# Antibody Fv design against Arabidopsis DABB1

The target was the stress-response A/B barrel domain of DABB1 from Arabidopsis thaliana: VEHVVLFKLNDDDVDSGKINSMVNGINELVNLDQVLHLYCGSIHRLITTTASDFTHVLHSRYRSKEDLNAYAIHPDHVRVVKESESIREDIMAVDW

The starting binder was an antibody Fv: VH: QITLKESGPTLVKPTQTLTLTCTFSGFSLTTSFIGVSWIRQPPGKALEWLASIYWNDAKVYNPSLKSRLTVTKDTSKNQVVLTMTNMDPVDTATYYCARVSYLELDYWGQGTLVTVSS VL: DIQMTQSPSSLSTSVGDRVTITCRASQDITKYVAWYQQKPGKAPKLLIYDADKLQSGVASRFSGSGSGTDFTFTISSLQPEDVATYFCQQTYPYPPTFGQGTKLEIK

A model of the two together, with the target as the first chain:
């Protein structure tokens, strides 16, 4: 199962330290047992028909939907999400 | 205003199956990182976590009770249902449902006392 | 499973006193601790999460501290409405487990 998340982040953060902390925290989740592959980084190019300012992307891979769901509620993942909440304006997530 | 309320029988006989319903308002189980947990408290004893169900339908169970527990949700009715098989007098407790937000149980129902006796 | 050992089991103090309650985890749980207040006949109420963070709408006289295995919950100046039983909870790893509680009374 492939999991992709697009992040729209708060532009008011002139110090990129919070964004870097989120990206680094997400990339550390590659070490979880459920995760086959995981990478978070800046979006090179976004093509959309709406006025959307998504700047970052997570791509990750799991053996099954059950493993993706277990990853989603894993406390290390939940902590990263909670700690980065203040800079997230919106997300878009797809699985296939 | 976030509220949760437990409903179901208050008296069950040994070996019967207990079914409890948590009806909640003020939040939705479609919101990411939101779930509902079931916790019980035997009279005069510590709280014991039973099971949780999350927005993505992930379910986790207390390993010591897993063979007896089933948790399901009906997102359109704002309900979560706990089923516990083979009830015994030691299962007499107040049963709570609570909202889990990330890792914390931030809103609790009032609880329902379930007595297991002949 | 992680065992949370809470101390003391009961406590009787005067209004205005500083109250301290401790929990010890059977293994290192970093800061994955929550504290709850349960008044007689009422559901538990979350006070402290992540060992030292105050839940929204909770009075500032409540606080928490600790990391690793040893955790402390403090009421800086006891008020009459603080008569309750207090529980710690380990929130990670699964299964989450609770301390046995501390019954707090006023002399």
């Amino acid at each position: 199962v492939e999991h992709v998340v697009l992040f729209k982040l708060n532009d008011d953060d002139v110090d990129s330290g919070k964004i870097n902390s989120m990206v680094n925290g997400i990339n550390e989740l590659v070490n979880l047992d459920q995760v086959l592959h995981l990478y978070c980084g800046s979006i090179h190019r976004l093509i959309t028909t709406t006025a959307s300012d998504f700047t970052h992307v997570l791509h990750s891979r799991y053996r099954s939907k059950e493993d993706l769901n277990a990853y989603a509620i894993h406390p290390d993942h939940v902590r990263v999400v909670k700690e980065s909440e203040s800079i997230r304006e919106d997300i878009m997530a797809v699985d296939w | 205003q976030i509220t949760l309320k437990e409903s179901g029988p208050t008296l069950v006989k040994p070996t019967q199956t207990l079914t409890l319903t948590c009806t909640f308002s003020g939040f939705s189980l479609t919101t990411s990182f939101i779930g509902v947990s079931w916790i019980r408290q035997p009279p005069g004893k510590a709280l014991e976590w039973l099971a949780s169900i999350y927005w993505n339908d992930a379910k986790v169970y207390n390993p010591s009770l897993k063979s007896r527990l089933t948790v399901t949700k009906d997102t359109s009715k704002n309900q979560v249902v706990l089923t516990m098989t083979n009830m015994d007098p030691v299962d007499t407790a107040t049963y709570y449902c609570a909202r889990v937000s990330y890792l914390e149980l931030d809103y609790w129902g009032q609880g329902t006392l379930v007595t297991v006796s002949s | 499973d992680i065992q949370m050992t809470q101390s003391p089991s009961s406590l009787s103090t005067s209004v205005g006193d500083r109250v301290t309650i401790t929990c010890r985890a059977s293994q290192d749980i970093t800061k994955y601790v929550a504290w709850y207040q349960q008044k007689p006949g009422k559901a538990p109420k979350l006070l402290i999460y992540d060992a030292d963070k105050l839940q929204s709408g909770v009075a500032s006289r409540f606080s928490g501290s600790g990391s690793g295995t040893d955790f402390t919950f403090t009421i800086s100046s006891l008020q009459p409405e603080d008569v309750a039983t207090y529980f710690c909870q380990q929130t990670y790893p699964y299964p989450p487990t609770f301390g046995q509680g501390t019954k707090l009374e006023i002399k």

The site was a helical surface of DABB1. VH covered the nonpolar Ala72, Ile73, Pro75, Val78 and Val81 and reached Asn69 and Lys82, while VL met the target around Pro75, Arg79 and Lys82. Binder residues are marked VH or VL, unmarked residues belong to the target, and numbering is sequential along each chain. All structures and outcomes here were computed, and none was measured in an experiment. Each candidate was made from, and compared with, the best design so far, called the reference.

1. Threonine in place of VH Tyr102, in CDR-H3, was predicted to be harmful and was dropped. The tyrosine had lain across Val78, Val81 and Lys82. Threonine kept Val78 and hydrogen-bonded to Lys82 but lost Val81, and VH Asn56 came away from Asn69. The short side chain probably covered too little of this nonpolar patch.

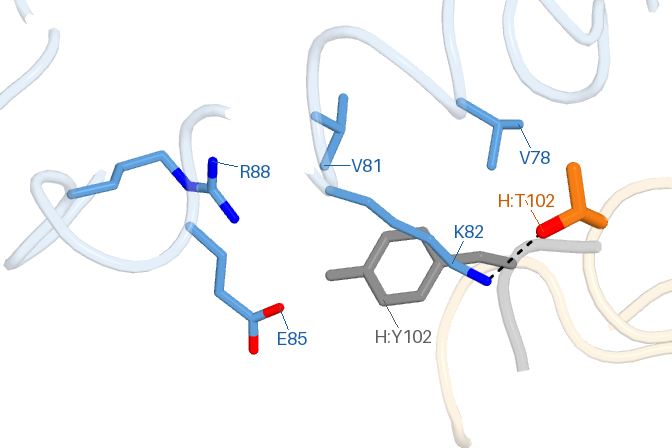
Threonine in place of VH Tyr102, with the old side chain gray, the new one orange, and target Val78, Val81, Lys82, Glu85 and Arg88 blue. Throughout, dashed lines are the polar contacts of just the one model drawn; the discussion ignores those that don't recur across predictions.

2. Leucine in place of VH Tyr54, in CDR-H2, probably ranked worse, and the reference stood. Both side chains touched Ile73. Elsewhere, CDR-H3 gained contacts with Arg79 and Glu85, while VH Asn56 lost part of its hold on Asn69 and VL Tyr32 lost its hydrogen bond to Arg79. A flat ring may suit Ile73 better than a branched chain.

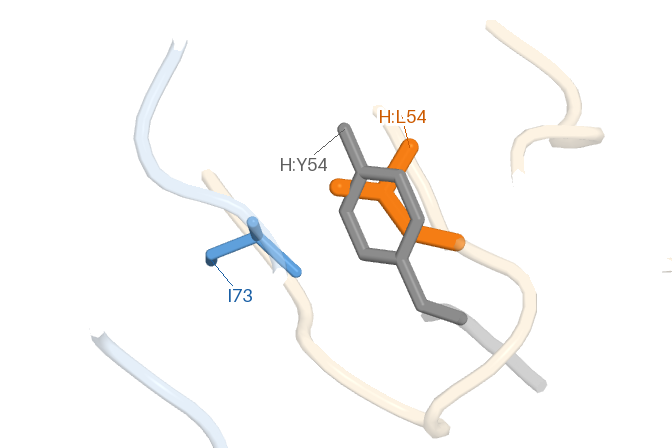
Leucine in place of VH Tyr54, beside target Ile73.

3. Lysine in place of VH Ala58, in CDR-H2, left predicted affinity about the same and was not kept. It stayed against Ile73 and exchanged Asn69 for Ala70. There seemed to be room for a long side chain, but the charge found no partner.

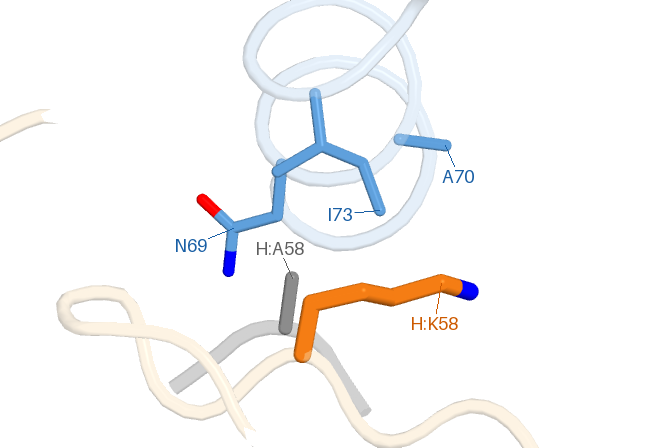
Lysine in place of VH Ala58, with target Asn69, Ala70 and Ile73.

4. With tyrosine in place of VH Asn56, in CDR-H2, the candidate ranked far worse and was discarded. Asparagine had sat against Asn69, making hydrogen bonds that involved the backbone of each residue. The mutant could not be placed reliably on the target, so crowding by the large ring is only a possible explanation.

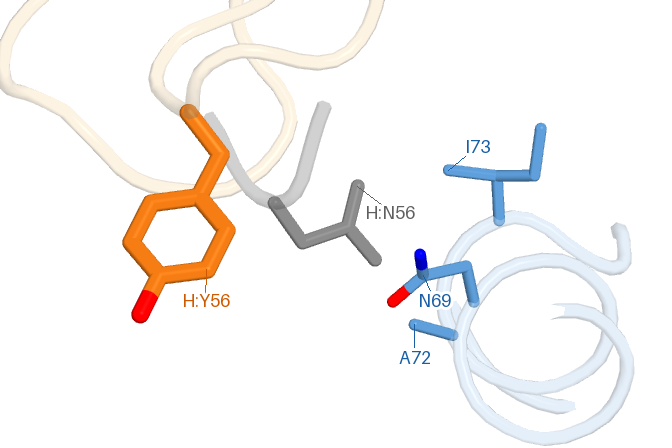
Tyrosine in place of VH Asn56, with target Asn69, Ala72 and Ile73.

5. Methionine in place of VH Ile34, in CDR-H1, was computed to be slightly favorable and entered the reference. Neither residue made steady contact with the target, so any effect was presumably indirect. VL Asp50 gained a salt bridge to Arg79, and VL Tyr32 traded its hydrogen bond to Arg79 for one to Asp76 and contact with Pro75. VH Asn56 lost a backbone hydrogen bond to Asn69, and VH Ala58 left Ile73.

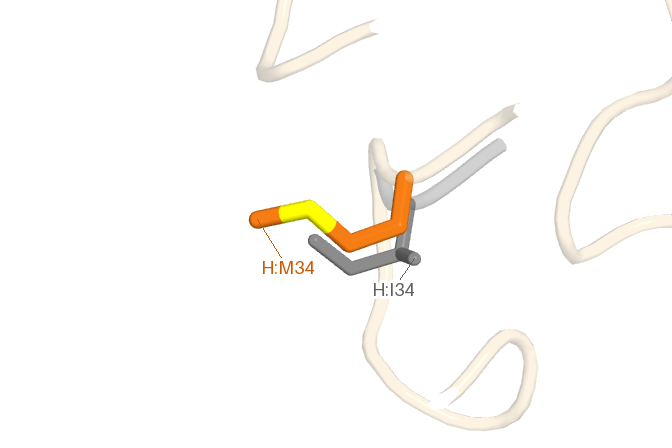
Methionine in place of VH Ile34, with no target residue near enough to draw.

6. This candidate combined alanine in place of VH Glu104 (CDR-H3), glutamine in place of VL Tyr32 (CDR-L1) and aspartate in place of VL Tyr49 (framework). Predicted affinity decreased, and none was kept. The salt bridge to Lys82 passed from VH Glu104 to VL Asp49. The glutamine rested on Arg79, giving up the tyrosine's contacts with Pro75 and Asp76. VL Asp50 also lost its bridge to Arg79, and VH Phe33 left Val78. No single mutation could be blamed.

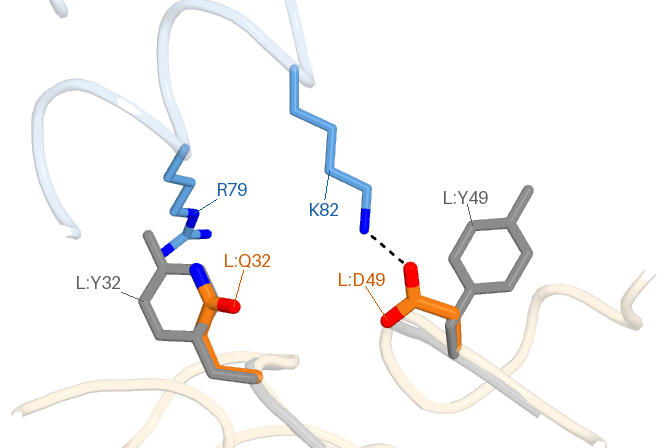
Glutamine in place of VL Tyr32 and aspartate in place of VL Tyr49, near target Arg79 and Lys82, with the old binder overlaid on the new pose.

7. Aspartate in place of VH Ser101 (CDR-H3), together with arginine in place of VL Tyr94 (CDR-L3), was expected neither to help nor to hurt, and the reference stayed. VH position 101 had no steady target contact, and VL position 94 only grazed Ile73, before and after. The new charges were probably tolerated because they lay at the margin of the interface.

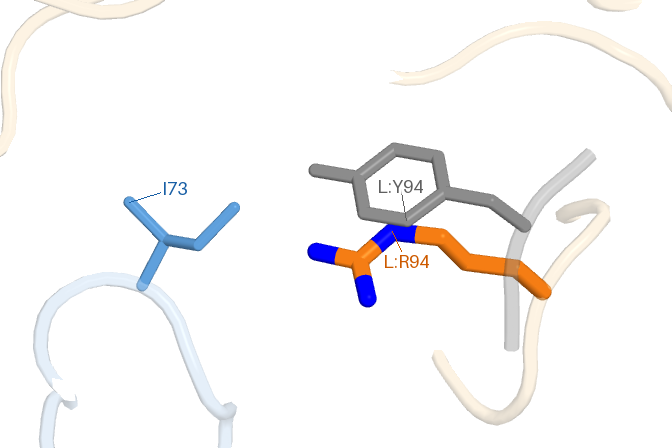
Arginine in place of VL Tyr94, beside target Ile73.

8. Methionine in place of VH Phe33, in CDR-H1, ranked slightly better and was carried forward. It kept the ring's contacts with Val78 and Val81 and gave up His77. A flexible nonpolar chain may have fitted the valines more comfortably, although the contacts alone did not explain the gain.

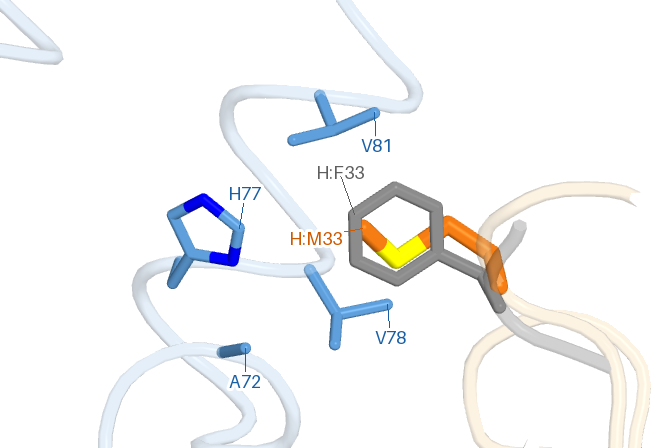
Methionine in place of VH Phe33, with target Ala72, His77, Val78 and Val81.

9. Valine in place of VH Asn56 and asparagine in place of VL Tyr32 were jointly predicted to be helpful, giving a new reference. Valine kept contact with Asn69 and added Ala72, a natural partner for a small nonpolar group, while the backbone of neighboring VH Asp57 hydrogen-bonded to Asn69. VL Asn32 bonded to Arg79, whereas the tyrosine had met Pro75 and Asp76. This comparison did not separate the two mutations.

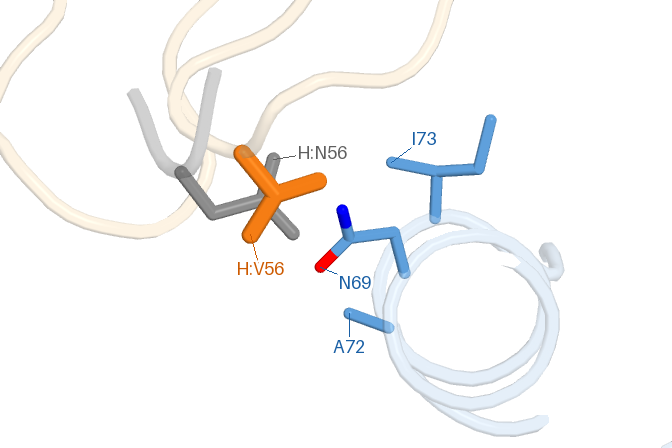
Valine in place of VH Asn56, with target Asn69, Ala72 and Ile73.

10. Restoring tyrosine in place of VL Asn32 was computed to be neutral, so asparagine remained. The ring lay against Pro75 and Arg79, and the residue hydrogen-bonded to Asp76 as well as Arg79. These added contacts brought no predicted advantage, and the asparagine appeared unnecessary for the preceding gain.

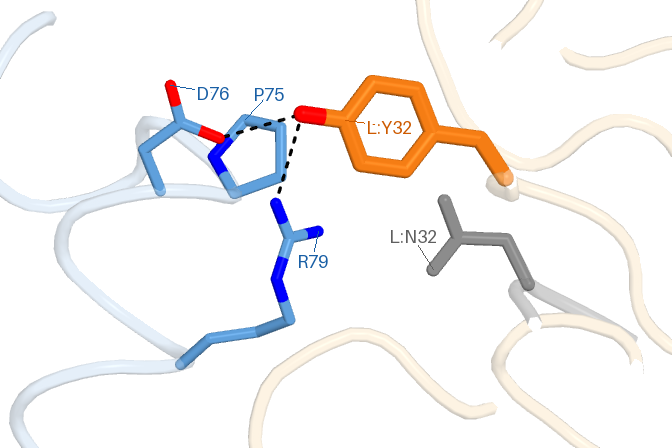
Tyrosine in place of VL Asn32, with target Pro75, Asp76 and Arg79.

11. Restoring asparagine in place of VH Val56 ranked about the same, and valine remained. Asparagine recovered its hydrogen bonds to Asn69, but its position no longer touched Ala72, and the VH Asp57 backbone bond was lost. The polar and nonpolar arrangements seemed roughly equivalent. Since neither reversal had a clear cost, the gain in candidate 9 could not be assigned to either mutation.

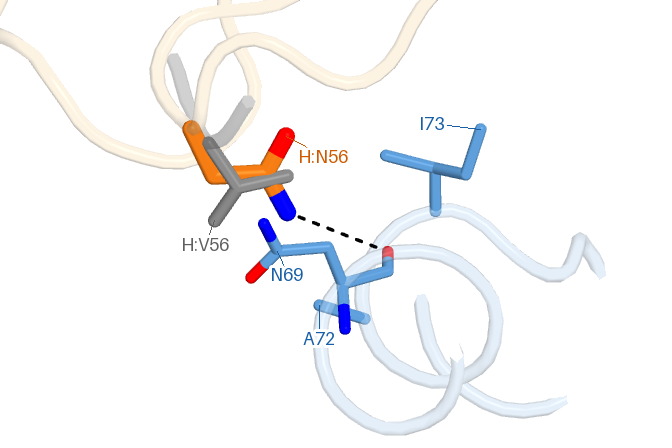
Asparagine in place of VH Val56, with target Asn69, Ala72 and Ile73.

12. Aspartate in place of VH Ser101, tyrosine in place of VL Asn32 and threonine in place of VL Lys53 (CDR-L2) were together computed to be slightly unfavorable and were dropped. Only the tyrosine steadily touched the target, replacing a hydrogen bond to Arg79 with packing there and a bond to Glu83. VL Asp50 gained a salt bridge to Lys82 and VL Tyr92 reached Asp76, but VH Tyr102 lost a hydrogen bond to Glu85. The cause of the small decline was unclear.

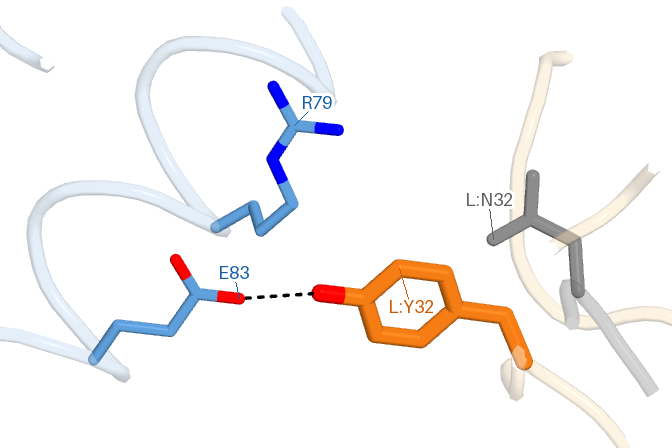
Tyrosine in place of VL Asn32, with target Arg79 and Glu83.

13. Methionine in place of VH Leu103, in CDR-H3, was predicted to be harmless but no improvement, and leucine stayed. Both covered Pro75 and Val78, while only leucine touched Arg79. Either medium-sized nonpolar side chain apparently served this patch.

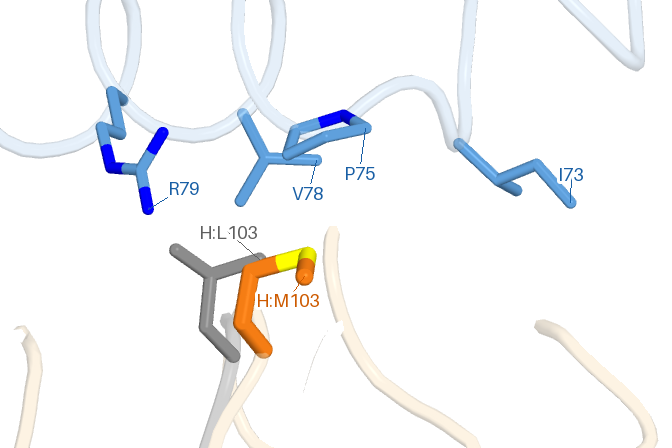
Methionine in place of VH Leu103, with target Ile73, Pro75, Val78 and Arg79.

14. With histidine in place of VH Tyr54, tyrosine in place of VL Asn32 and valine in place of VL Pro93 (CDR-L3), predicted affinity increased, and all three entered the reference. Histidine kept a ring against Ile73. The tyrosine lay along Arg79 and bonded to Glu83, and VL Asp50 paired with Lys82, although both had done so in candidate 12 without an overall gain. Valine only brushed Pro75, which VL Tyr92 left, but the backbone of VL Thr91 gained a hydrogen bond to Arg79. Removing proline may have let the loop adjust, though that mutation was never tried alone.

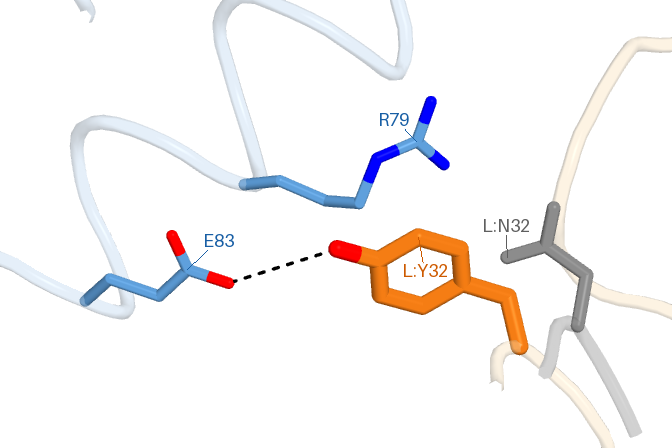
Tyrosine in place of VL Asn32, beside target Arg79 and Glu83.

15. Tyrosine in place of VH His54, asparagine in place of VH Val56 and leucine in place of VL Tyr92 (CDR-L3) were together expected to hurt, and the reference stood. VH position 54 still touched Ile73, and leucine preserved the backbone hydrogen bond to Arg79. Asparagine bonded to Asn69, but VH positions 55 and 56 both lost Ala72, and VH Asp57 lost its bond to Asn69. Looser CDR-H2 packing may have contributed, although the asparagine alone had been neutral in candidate 11.

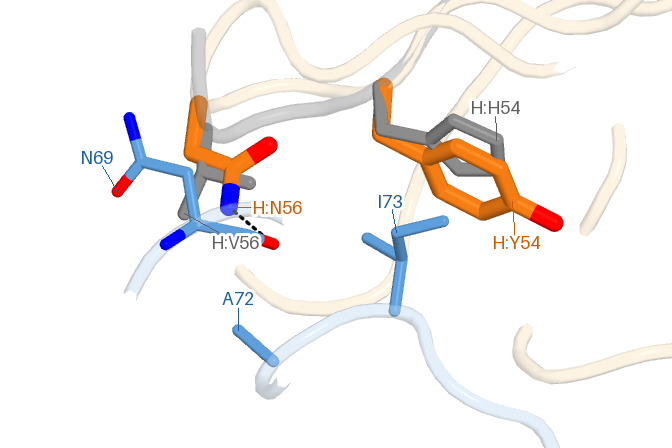
Asparagine in place of VH Val56 and tyrosine in place of VH His54, with target Asn69, Ala72 and Ile73.

The best design overall was candidate 14: VH: QITLKESGPTLVKPTQTLTLTCTFSGFSLTTSMMGVSWIRQPPGKALEWLASIHWVDAKVYNPSLKSRLTVTKDTSKNQVVLTMTNMDPVDTATYYCARVSYLELDYWGQGTLVTVSS VL: DIQMTQSPSSLSTSVGDRVTITCRASQDITKYVAWYQQKPGKAPKLLIYDADKLQSGVASRFSGSGSGTDFTFTISSLQPEDVATYFCQQTYVYPPTFGQGTKLEIK

It ranked far better than the start, and its interface was predicted with confidence. It differed from the start by VH Met33, VH Met34, VH His54, VH Val56 and VL Val93, with VL position 32 back at tyrosine.

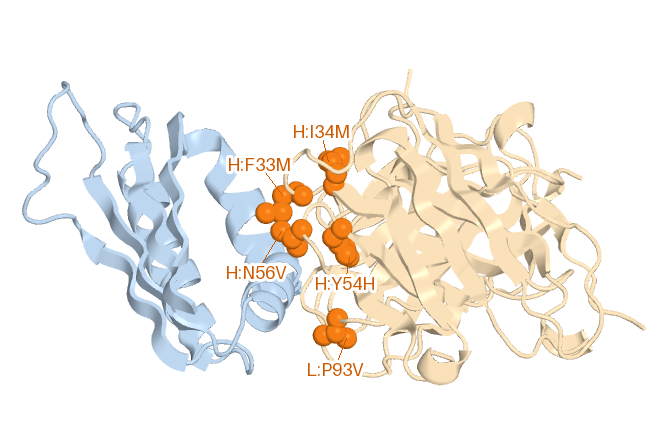
The final complex, with the target pale blue, the binder pale orange, and side chains that differ from the start as orange spheres.

Against this target, the predictions favored nonpolar cover of Pro75, Val78 and Val81, supplied by tyrosine at VH 102, leucine or methionine at VH 103, and methionine, narrowly over phenylalanine, at VH 33. Around Asn69, Ala72 and Ile73, the favored designs had a ring at VH 54, the unvaried VH Trp55, and a compact valine or asparagine at VH 56. In the best model, VH Glu104 and VL Asp50 offered acidic partners to Lys82, while VL Tyr32 and the CDR-L3 backbone held Arg79. The predictions argued against a bulky ring at VH 56, a short polar residue at VH 102 and probably leucine at VH 54, and they gave no reward for extra charges at the margin.